# Shaping a nanobody against a FeoC-like transcriptional regulator

The target, a FeoC-like transcriptional regulator from Kushneria: MQSLDSLELAILTRLLNTGRHQRVYVKAIEFGVPDVEFTRAIRYLYKRGLIDAIWQEKATCRPLCRLFRRPCFDCCCGRITEHGLNVVMAG

The starting nanobody: QWQLVESGGGLVQAGGSLRLSCTASGFTFSDYNVGWYRQTAGNEREWVAFITSDDYTYYADSVEGRFTISRDNAKNTVYLQMNSLKPEDTAVYYCAALYVPPRYHETYRYWGQGTPVTVSS

The two are predicted to dock like this:
């Protein structure tokens, strides 16, 4: 199984500490990272099924989003999934 | 030096109960998310139960209703009460502790050595 980087683990842990049953609002600034890195990490976690999340895309990180052909965002509402719980301690 | 020590494993008949303990030394559990994993020979470790630093608890579908995880910060210990044990619960049970600070690119992760549990039918 592919390992998670430190930002991905930090996001999962943040969502873990607030319970599984409701989505939690999280911001890129909480992790000290640029919007594009936050966007990449959230999308990766979502694609792997480790989180269930919704977000609003914005144009403020347009250059990197255009490089990846995706808009970016600085926040989302998310929660950890059961698959995320399986992965978070695997390390 | 730091370590996690599991205890409480053993041989038990199906339908029986065991209480596993995981005690930390060299660090305190209070800021840590703590989980129990189990592993049978030739398989990947499977998540069993999890308790957060804020005392939220989560269970795998296969054990929900039968197992209870709890924390005693005064004893620096996390427990897994396993009731209504089945032969398929037979495994080595591992305790794991995780703390990931939001603004650090560091991961503090500790694993125990494991405690074997055998459930005979």

The site is largely helical. The target offers nonpolar side chains such as L9, L16, F31, L85, V88 and M89 among polar ones such as T13, N17 and N86.

All structures and binding changes here come from computation, and none has been observed experimentally. Each variant is built on the current lead, initially the starting nanobody. Numbering is sequential along each chain, and residues below are the binder's unless marked as the target's.

## 1. Positions 35 and 103

Problem: If we change G to M at position 35 and R to Y at 103, do we lose affinity?

Solution: Yes, predicted affinity falls. In the current lead, G35 in CDR1 has no stable contact, and R103 in CDR3 grazes target I29 and E30. The variant cannot be placed reliably, so contacts offer no explanation.

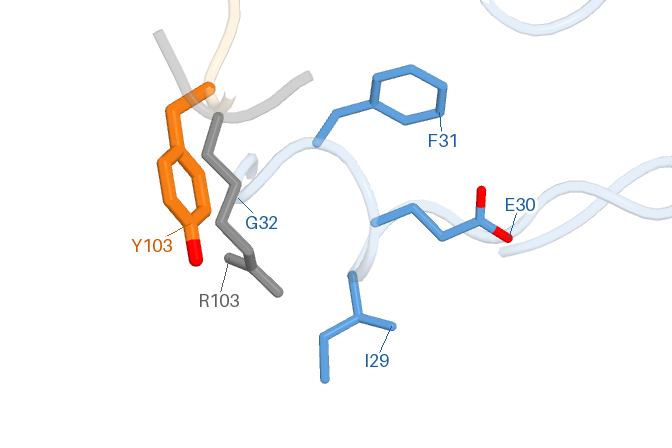
R to Y at 103 near target I29, E30 and F31, with the old side chain gray, the new orange and target residues blue. Each close-up shows one of several predicted models, with close polar atoms joined by dashes; the text follows the consensus of the predictions, so the two can differ.

## 2. Position 33

Problem: A colleague thinks N to F at position 33 weakens binding. Is that true?

Solution: No, predicted binding strengthens, and this becomes the current lead. N33 rests only on target L16, whereas F33 spans target T13, L16 and N17. The ring probably covers this helix face more fully. Binder T52 also gains a hydrogen bond to target N17.

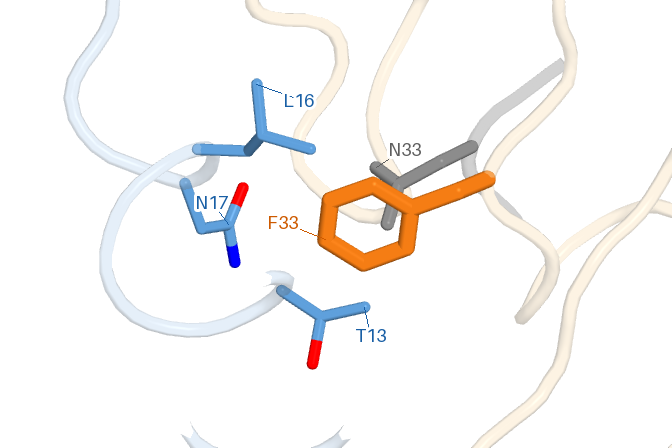
N to F at 33, with target T13, L16 and N17.

## 3. Positions 33, 50 and 104

Problem: Do F to W at position 33, F to M at 50 and Y to H at 104 strengthen binding?

Solution: No, modelled binding weakens. Besides F33, the mutations replace F50 in CDR2, against target L85, V88 and M89, and Y104 in CDR3, against target S6, L7 and V33. Without a dependable structure, the cause stays open.

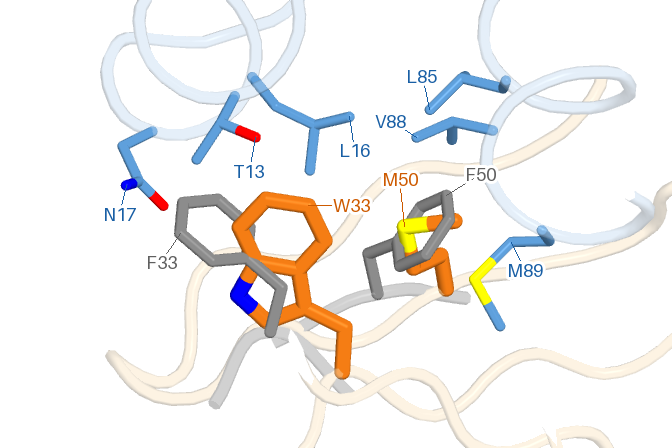
F to W at 33 and F to M at 50, with target L16, V88 and M89.

## 4. Positions 54 and 98

Problem: Are D to S at position 54 and L to M at 98 a gain-of-affinity pair?

Solution: Yes, computed affinity improves, and both carry forward. In CDR2, S54 keeps aspartate's hydrogen bond to target N17 and adds one through its own backbone. In CDR3, position 98 trades packing on target M89 for glancing contact with target T13 and V88. Framework W47 gains a hydrogen bond to target N86. Neither mutation can be credited alone.

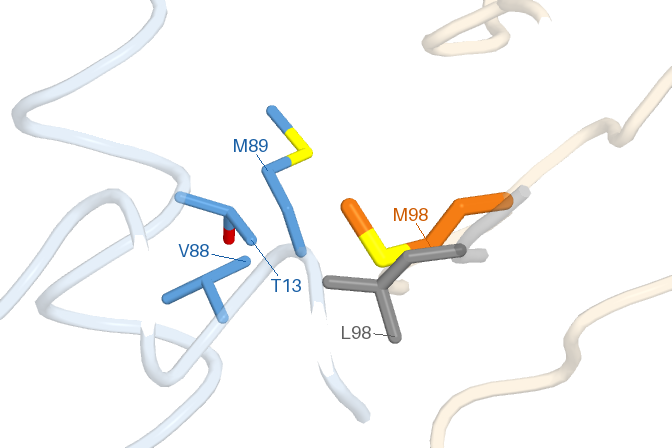
L to M at 98, with target T13, V88 and M89.

## 5. Positions 33 and 103

Problem: Would a variant with F to L at position 33 and R to K at 103 bind better or worse?

Solution: Worse, by prediction. L33 keeps target L16 but leaves target T13 and N17 for V88 and M89, perhaps covering the helix less well. K103 loses arginine's faint contact with target F31 and G32.

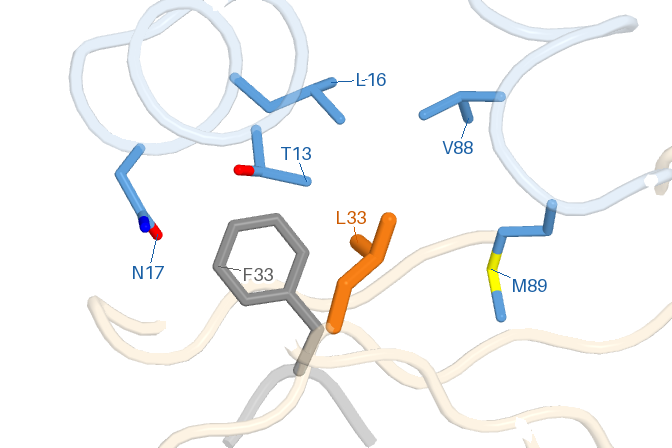
F to L at 33, with target T13, L16, N17, V88 and M89.

## 6. Positions 33, 54 and 100

Problem: If we change F to L at position 33, S to T at 54 and V to H at 100, does affinity drop?

Solution: Yes, predicted affinity falls steeply. H100 exchanges valine's contact with target T13 for hydrogen bonds to target S6 and nearby packing. Meanwhile, target N17 loses packing from position 33 and hydrogen bonds from 53 and 54, which may outweigh that gain.

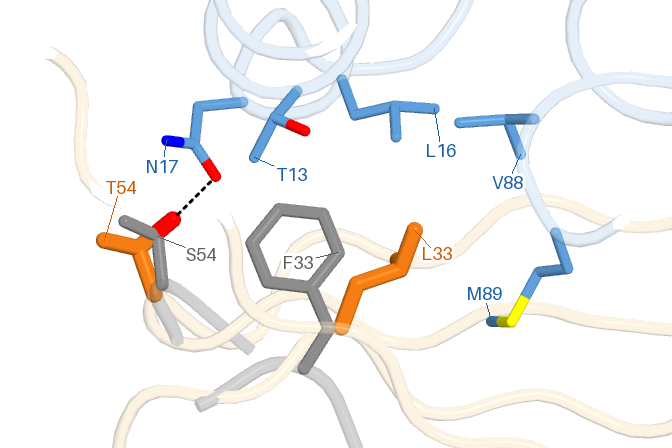
F to L at 33 and S to T at 54, with target T13, L16 and N17.

## 7. Positions 33, 53 and 104

Problem: My colleague expects poorer binding from F to N at position 33, S to L at 53 and Y to V at 104. Do you agree?

Solution: Yes, computed binding is far poorer. No trustworthy bound arrangement emerges. The mutations remove the F33 ring, the S53 hydroxyl beside target N17, and the Y104 ring against target L7 and V33.

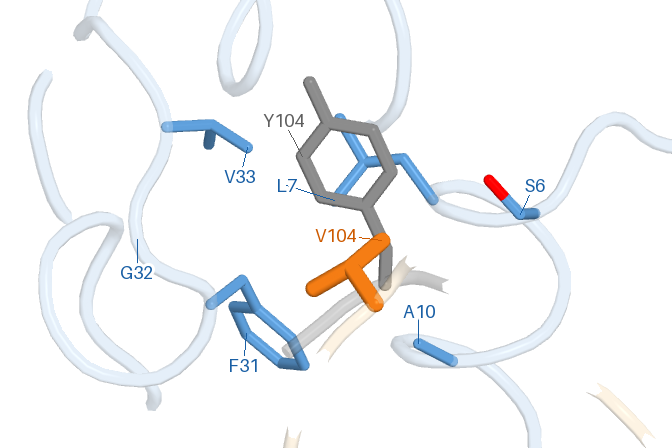
Y to V at 104, with target S6, L7 and V33.

## 8. Position 33

Problem: Does F to Y at position 33 bring stronger binding?

Solution: No, predicted binding weakens. Tyrosine hydrogen-bonds to the backbone of target T13 but loses phenylalanine's packing on target L16. Burying a hydroxyl means stripping away water, a cost the new bond may not repay.

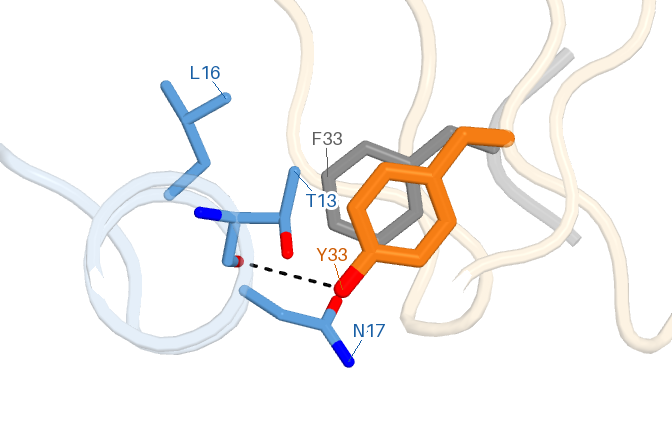
F to Y at 33, with target T13, L16 and N17.

## 9. Positions 34 and 102

Problem: Do V to M at position 34 and P to L at 102 amount to an affinity gain?

Solution: Yes, modelled affinity improves greatly, and both join the current lead. P102 only skims target E30 and F31, while L102 settles against target R14 and F31. Neighboring R103 gains a hydrogen bond to the backbone of target I29. Better CDR3 seating is a plausible reason, although position 34, without lasting contact before or after, could contribute indirectly.

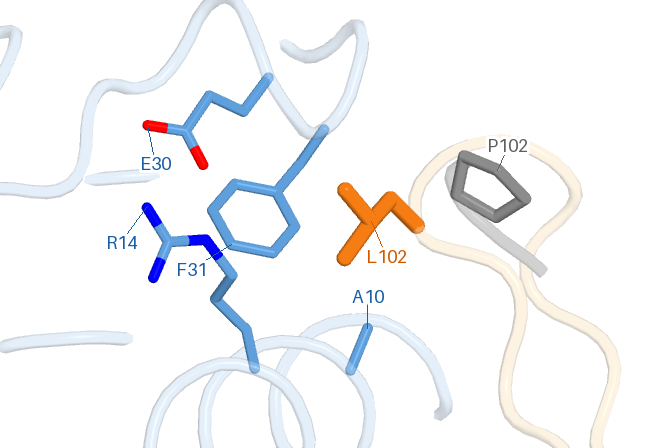
P to L at 102, with target R14, E30 and F31.

## 10. Positions 33 and 98

Problem: Would the variant with F to Y at position 33 and M to D at 98 bind the target better or worse than the current lead?

Solution: Far worse, by prediction. Y33 keeps phenylalanine's partners and again bonds to target T13, but D98 abandons methionine's contact with target V88. A carboxylate probably suits this nonpolar patch poorly, though tyrosine may share the blame.

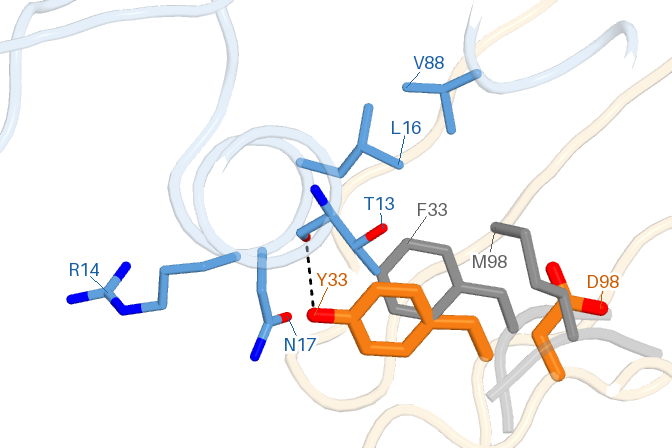
F to Y at 33 and M to D at 98, with target T13, L16 and V88.

## 11. Positions 56 and 102

Problem: If we change Y to D at position 56 and L to N at 102, do we lose affinity?

Solution: Yes, computed affinity drops sharply. In the current lead, Y56 in CDR2 lies across target N17, T18 and G19, and L102 meets target R14 and F31. Small polar replacements may forfeit that packing, but the variant's placement is uncertain.

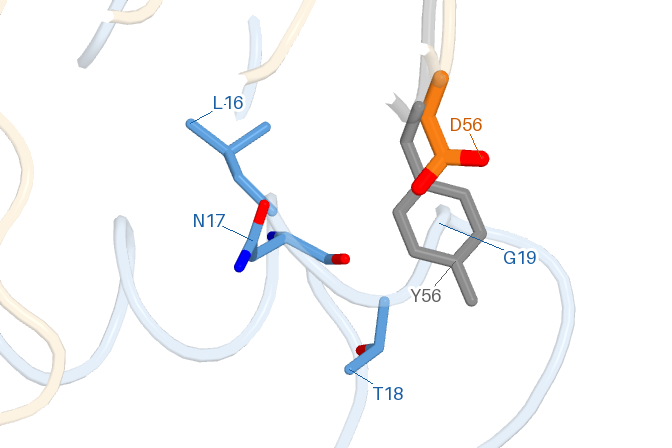
Y to D at 56, with target N17, T18 and G19.

## 12. Positions 33 and 102

Problem: Is it true, as my colleague suspects, that F to N at position 33 with L to P at 102 weakens binding?

Solution: Yes, predicted binding is much weaker. Both mutations restore starting residues. N33 merely brushes target T13 and N17, and P102 keeps target F31 but loses target R14, so packing thins in both loops.

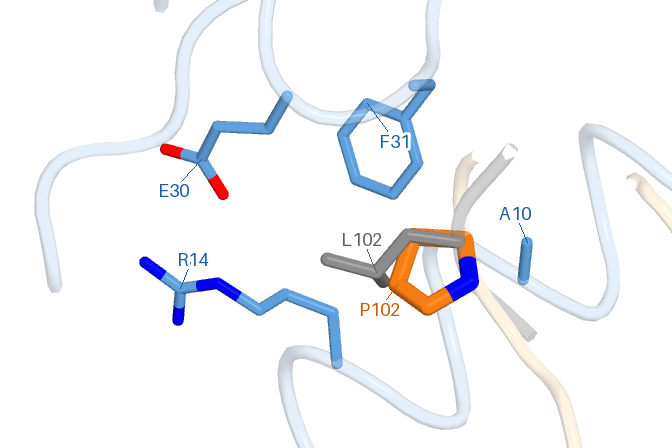
L to P at 102, with target R14 and F31.

## 13. Positions 33 and 105

Problem: Do F to N at position 33 and H to R at 105 produce stronger binding?

Solution: No, modelled binding weakens. The ring's packing shrinks to a light touch on target T13. R105 retains histidine's hydrogen bond to the backbone of target F31, but loses the bond to target S6 and contact with target L7.

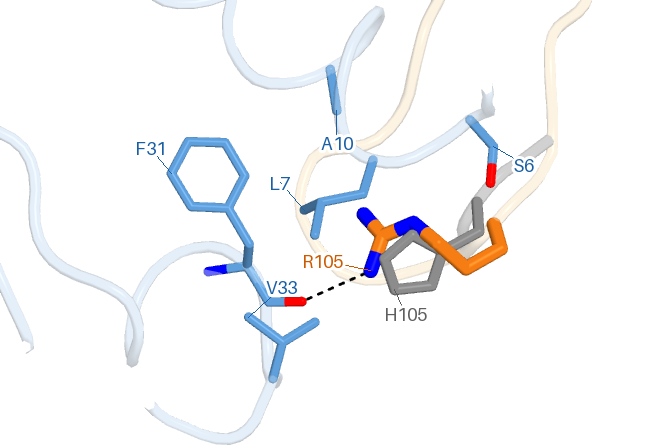
H to R at 105, with target S6, L7 and F31.

## 14. Positions 33, 56 and 109

Problem: Are F to Y at position 33, Y to V at 56 and R to N at 109 a gain-of-affinity combination?

Solution: No, they greatly reduce predicted affinity. Y33 again bonds to target T13, but V56 hardly reaches the surface that Y56 covers. N109 loses arginine's hydrogen bond to the backbone of target V88, probably because it is too short.

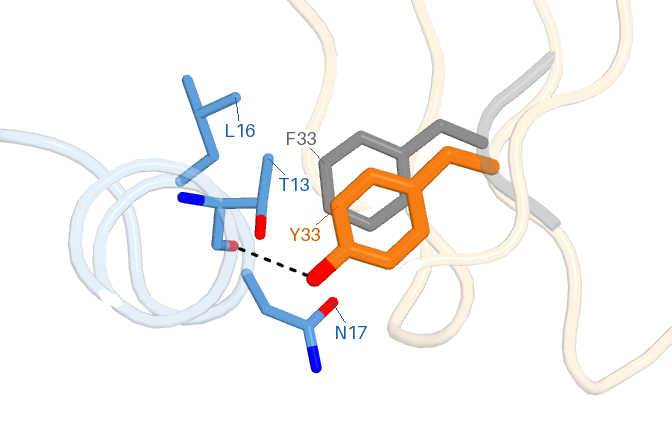
F to Y at 33, with target T13, L16 and N17.

## 15. Positions 54 and 107

Problem: Would a variant with S to N at position 54 and T to V at 107 bind better or worse?

Solution: Neither; computed binding is about the same, and the current lead stays. N54, like serine, hydrogen-bonds to target N17. V107 keeps threonine's contact with target L9 and adds target S6. Preserving these partners may explain the tolerance.

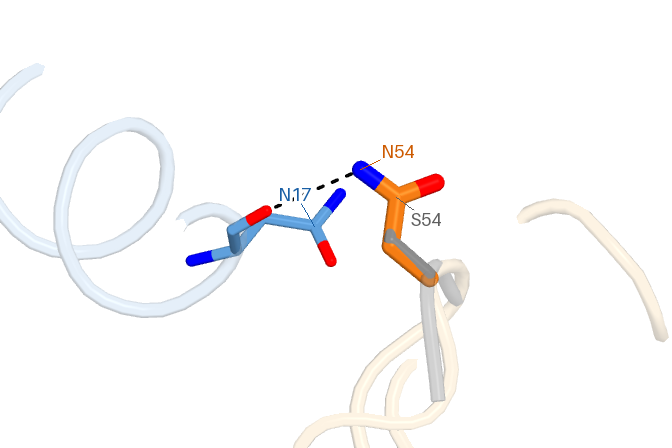
S to N at 54, with target N17.

## 16. Positions 53 and 102

Problem: If we change S to T at position 53 and L to F at 102, is affinity lost?

Solution: Yes, predicted affinity falls. T53 preserves the hydrogen bond to target N17. F102 keeps target R14 but loses target F31, and V100 leaves target L9 and A10. The bulkier ring may unsettle CDR3.

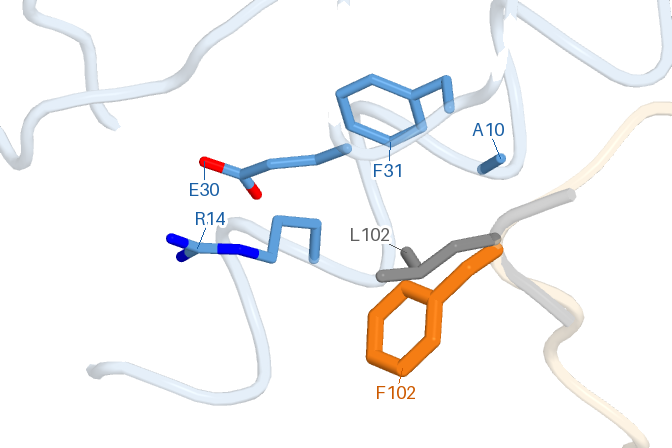
L to F at 102, with target A10, R14 and F31.

## 17. Positions 33 and 103

Problem: My colleague thinks F to H at position 33 with R to Y at 103 impairs binding. What is your opinion?

Solution: The prediction agrees, by a wide margin. H33 retains only target N17. Y103 lies against target E30, F31 and G32 but lacks arginine's hydrogen bond to target I29, while L102 loses target F31.

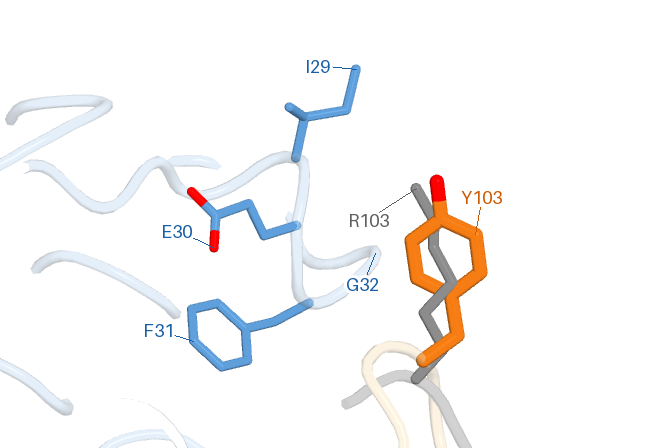
R to Y at 103, with target I29, E30, F31 and G32.

## 18. Positions 98 and 102

Problem: Do M to L at position 98 and L to P at 102 bring stronger binding?

Solution: No, computed binding weakens. Packing on target V88 fades to a graze with L98, and P102 only skims target E30 and F31, leaving target R14. Either loss could matter.

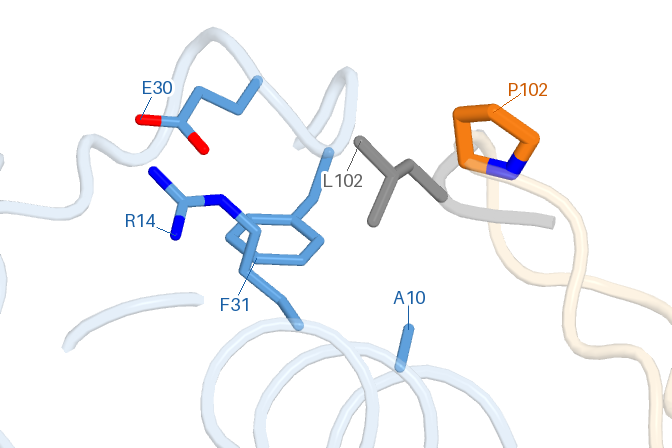
L to P at 102, with target R14, E30 and F31.

## 19. Positions 101, 104 and 108

Problem: Do P to D at position 101, Y to S at 104 and Y to K at 108 yield an affinity gain?

Solution: Yes, predicted affinity improves, and all are kept. In the current lead, P101 brushes target A10, and neither tyrosine now holds a steady contact. None of the replacements does either. L102 gains target A10 while R103 loses target F31, so CDR3 may shift, but the contacts do not clearly explain the improvement.

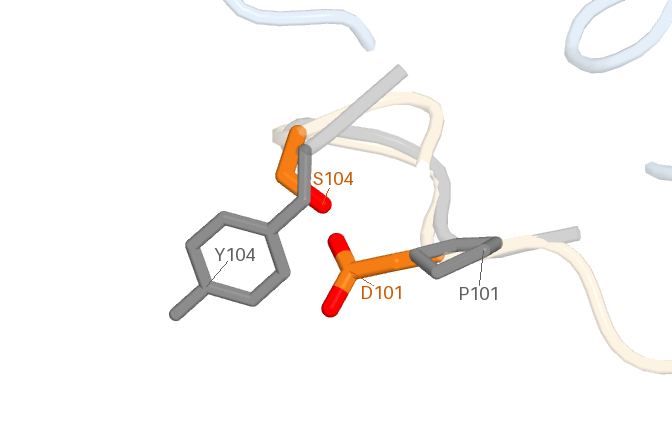
P to D at 101 and Y to S at 104, with no target residue near enough to draw.

## What this target wants

Variant 19 is the best design overall, with far better predicted binding than the start: QWQLVESGGGLVQAGGSLRLSCTASGFTFSDYFMGWYRQTAGNEREWVAFITSSDYTYYADSVEGRFTISRDNAKNTVYLQMNSLKPEDTAVYYCAAMYVDLRSHETKRYWGQGTPVTVSS

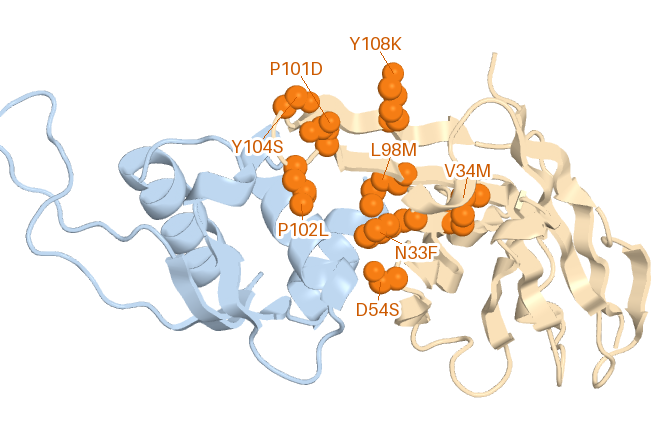
The final complex, with the target pale blue, the binder pale orange and side chains that differ from the start as orange spheres.

The predictions favor phenylalanine at position 33, across target T13, L16 and N17. This is the only position varied alone, and phenylalanine beats both asparagine and tyrosine there.

The other preferences are inferred from combined mutations. In CDR2, the predictions favor small hydrogen-bonding residues at 53 and 54, joining T52 around target N17, and tyrosine at 56. In CDR3, they favor methionine at 98 against target V88, valine at 100 beside target L9, and leucine at 102 between target A10, R14 and F31, with H105 and R109 bonding to the target backbone. Polar residues are accepted at 101, 104 and 108.

Aromatic Y37, W47, F50 and Y58 cover the patch around target L85 and M89, although only F50 is ever varied.

The predictions disfavor small polar replacements at packing positions 33, 56, 98 and 102, proline or phenylalanine at 102, and new hydrogen bonds that come at the expense of existing packing.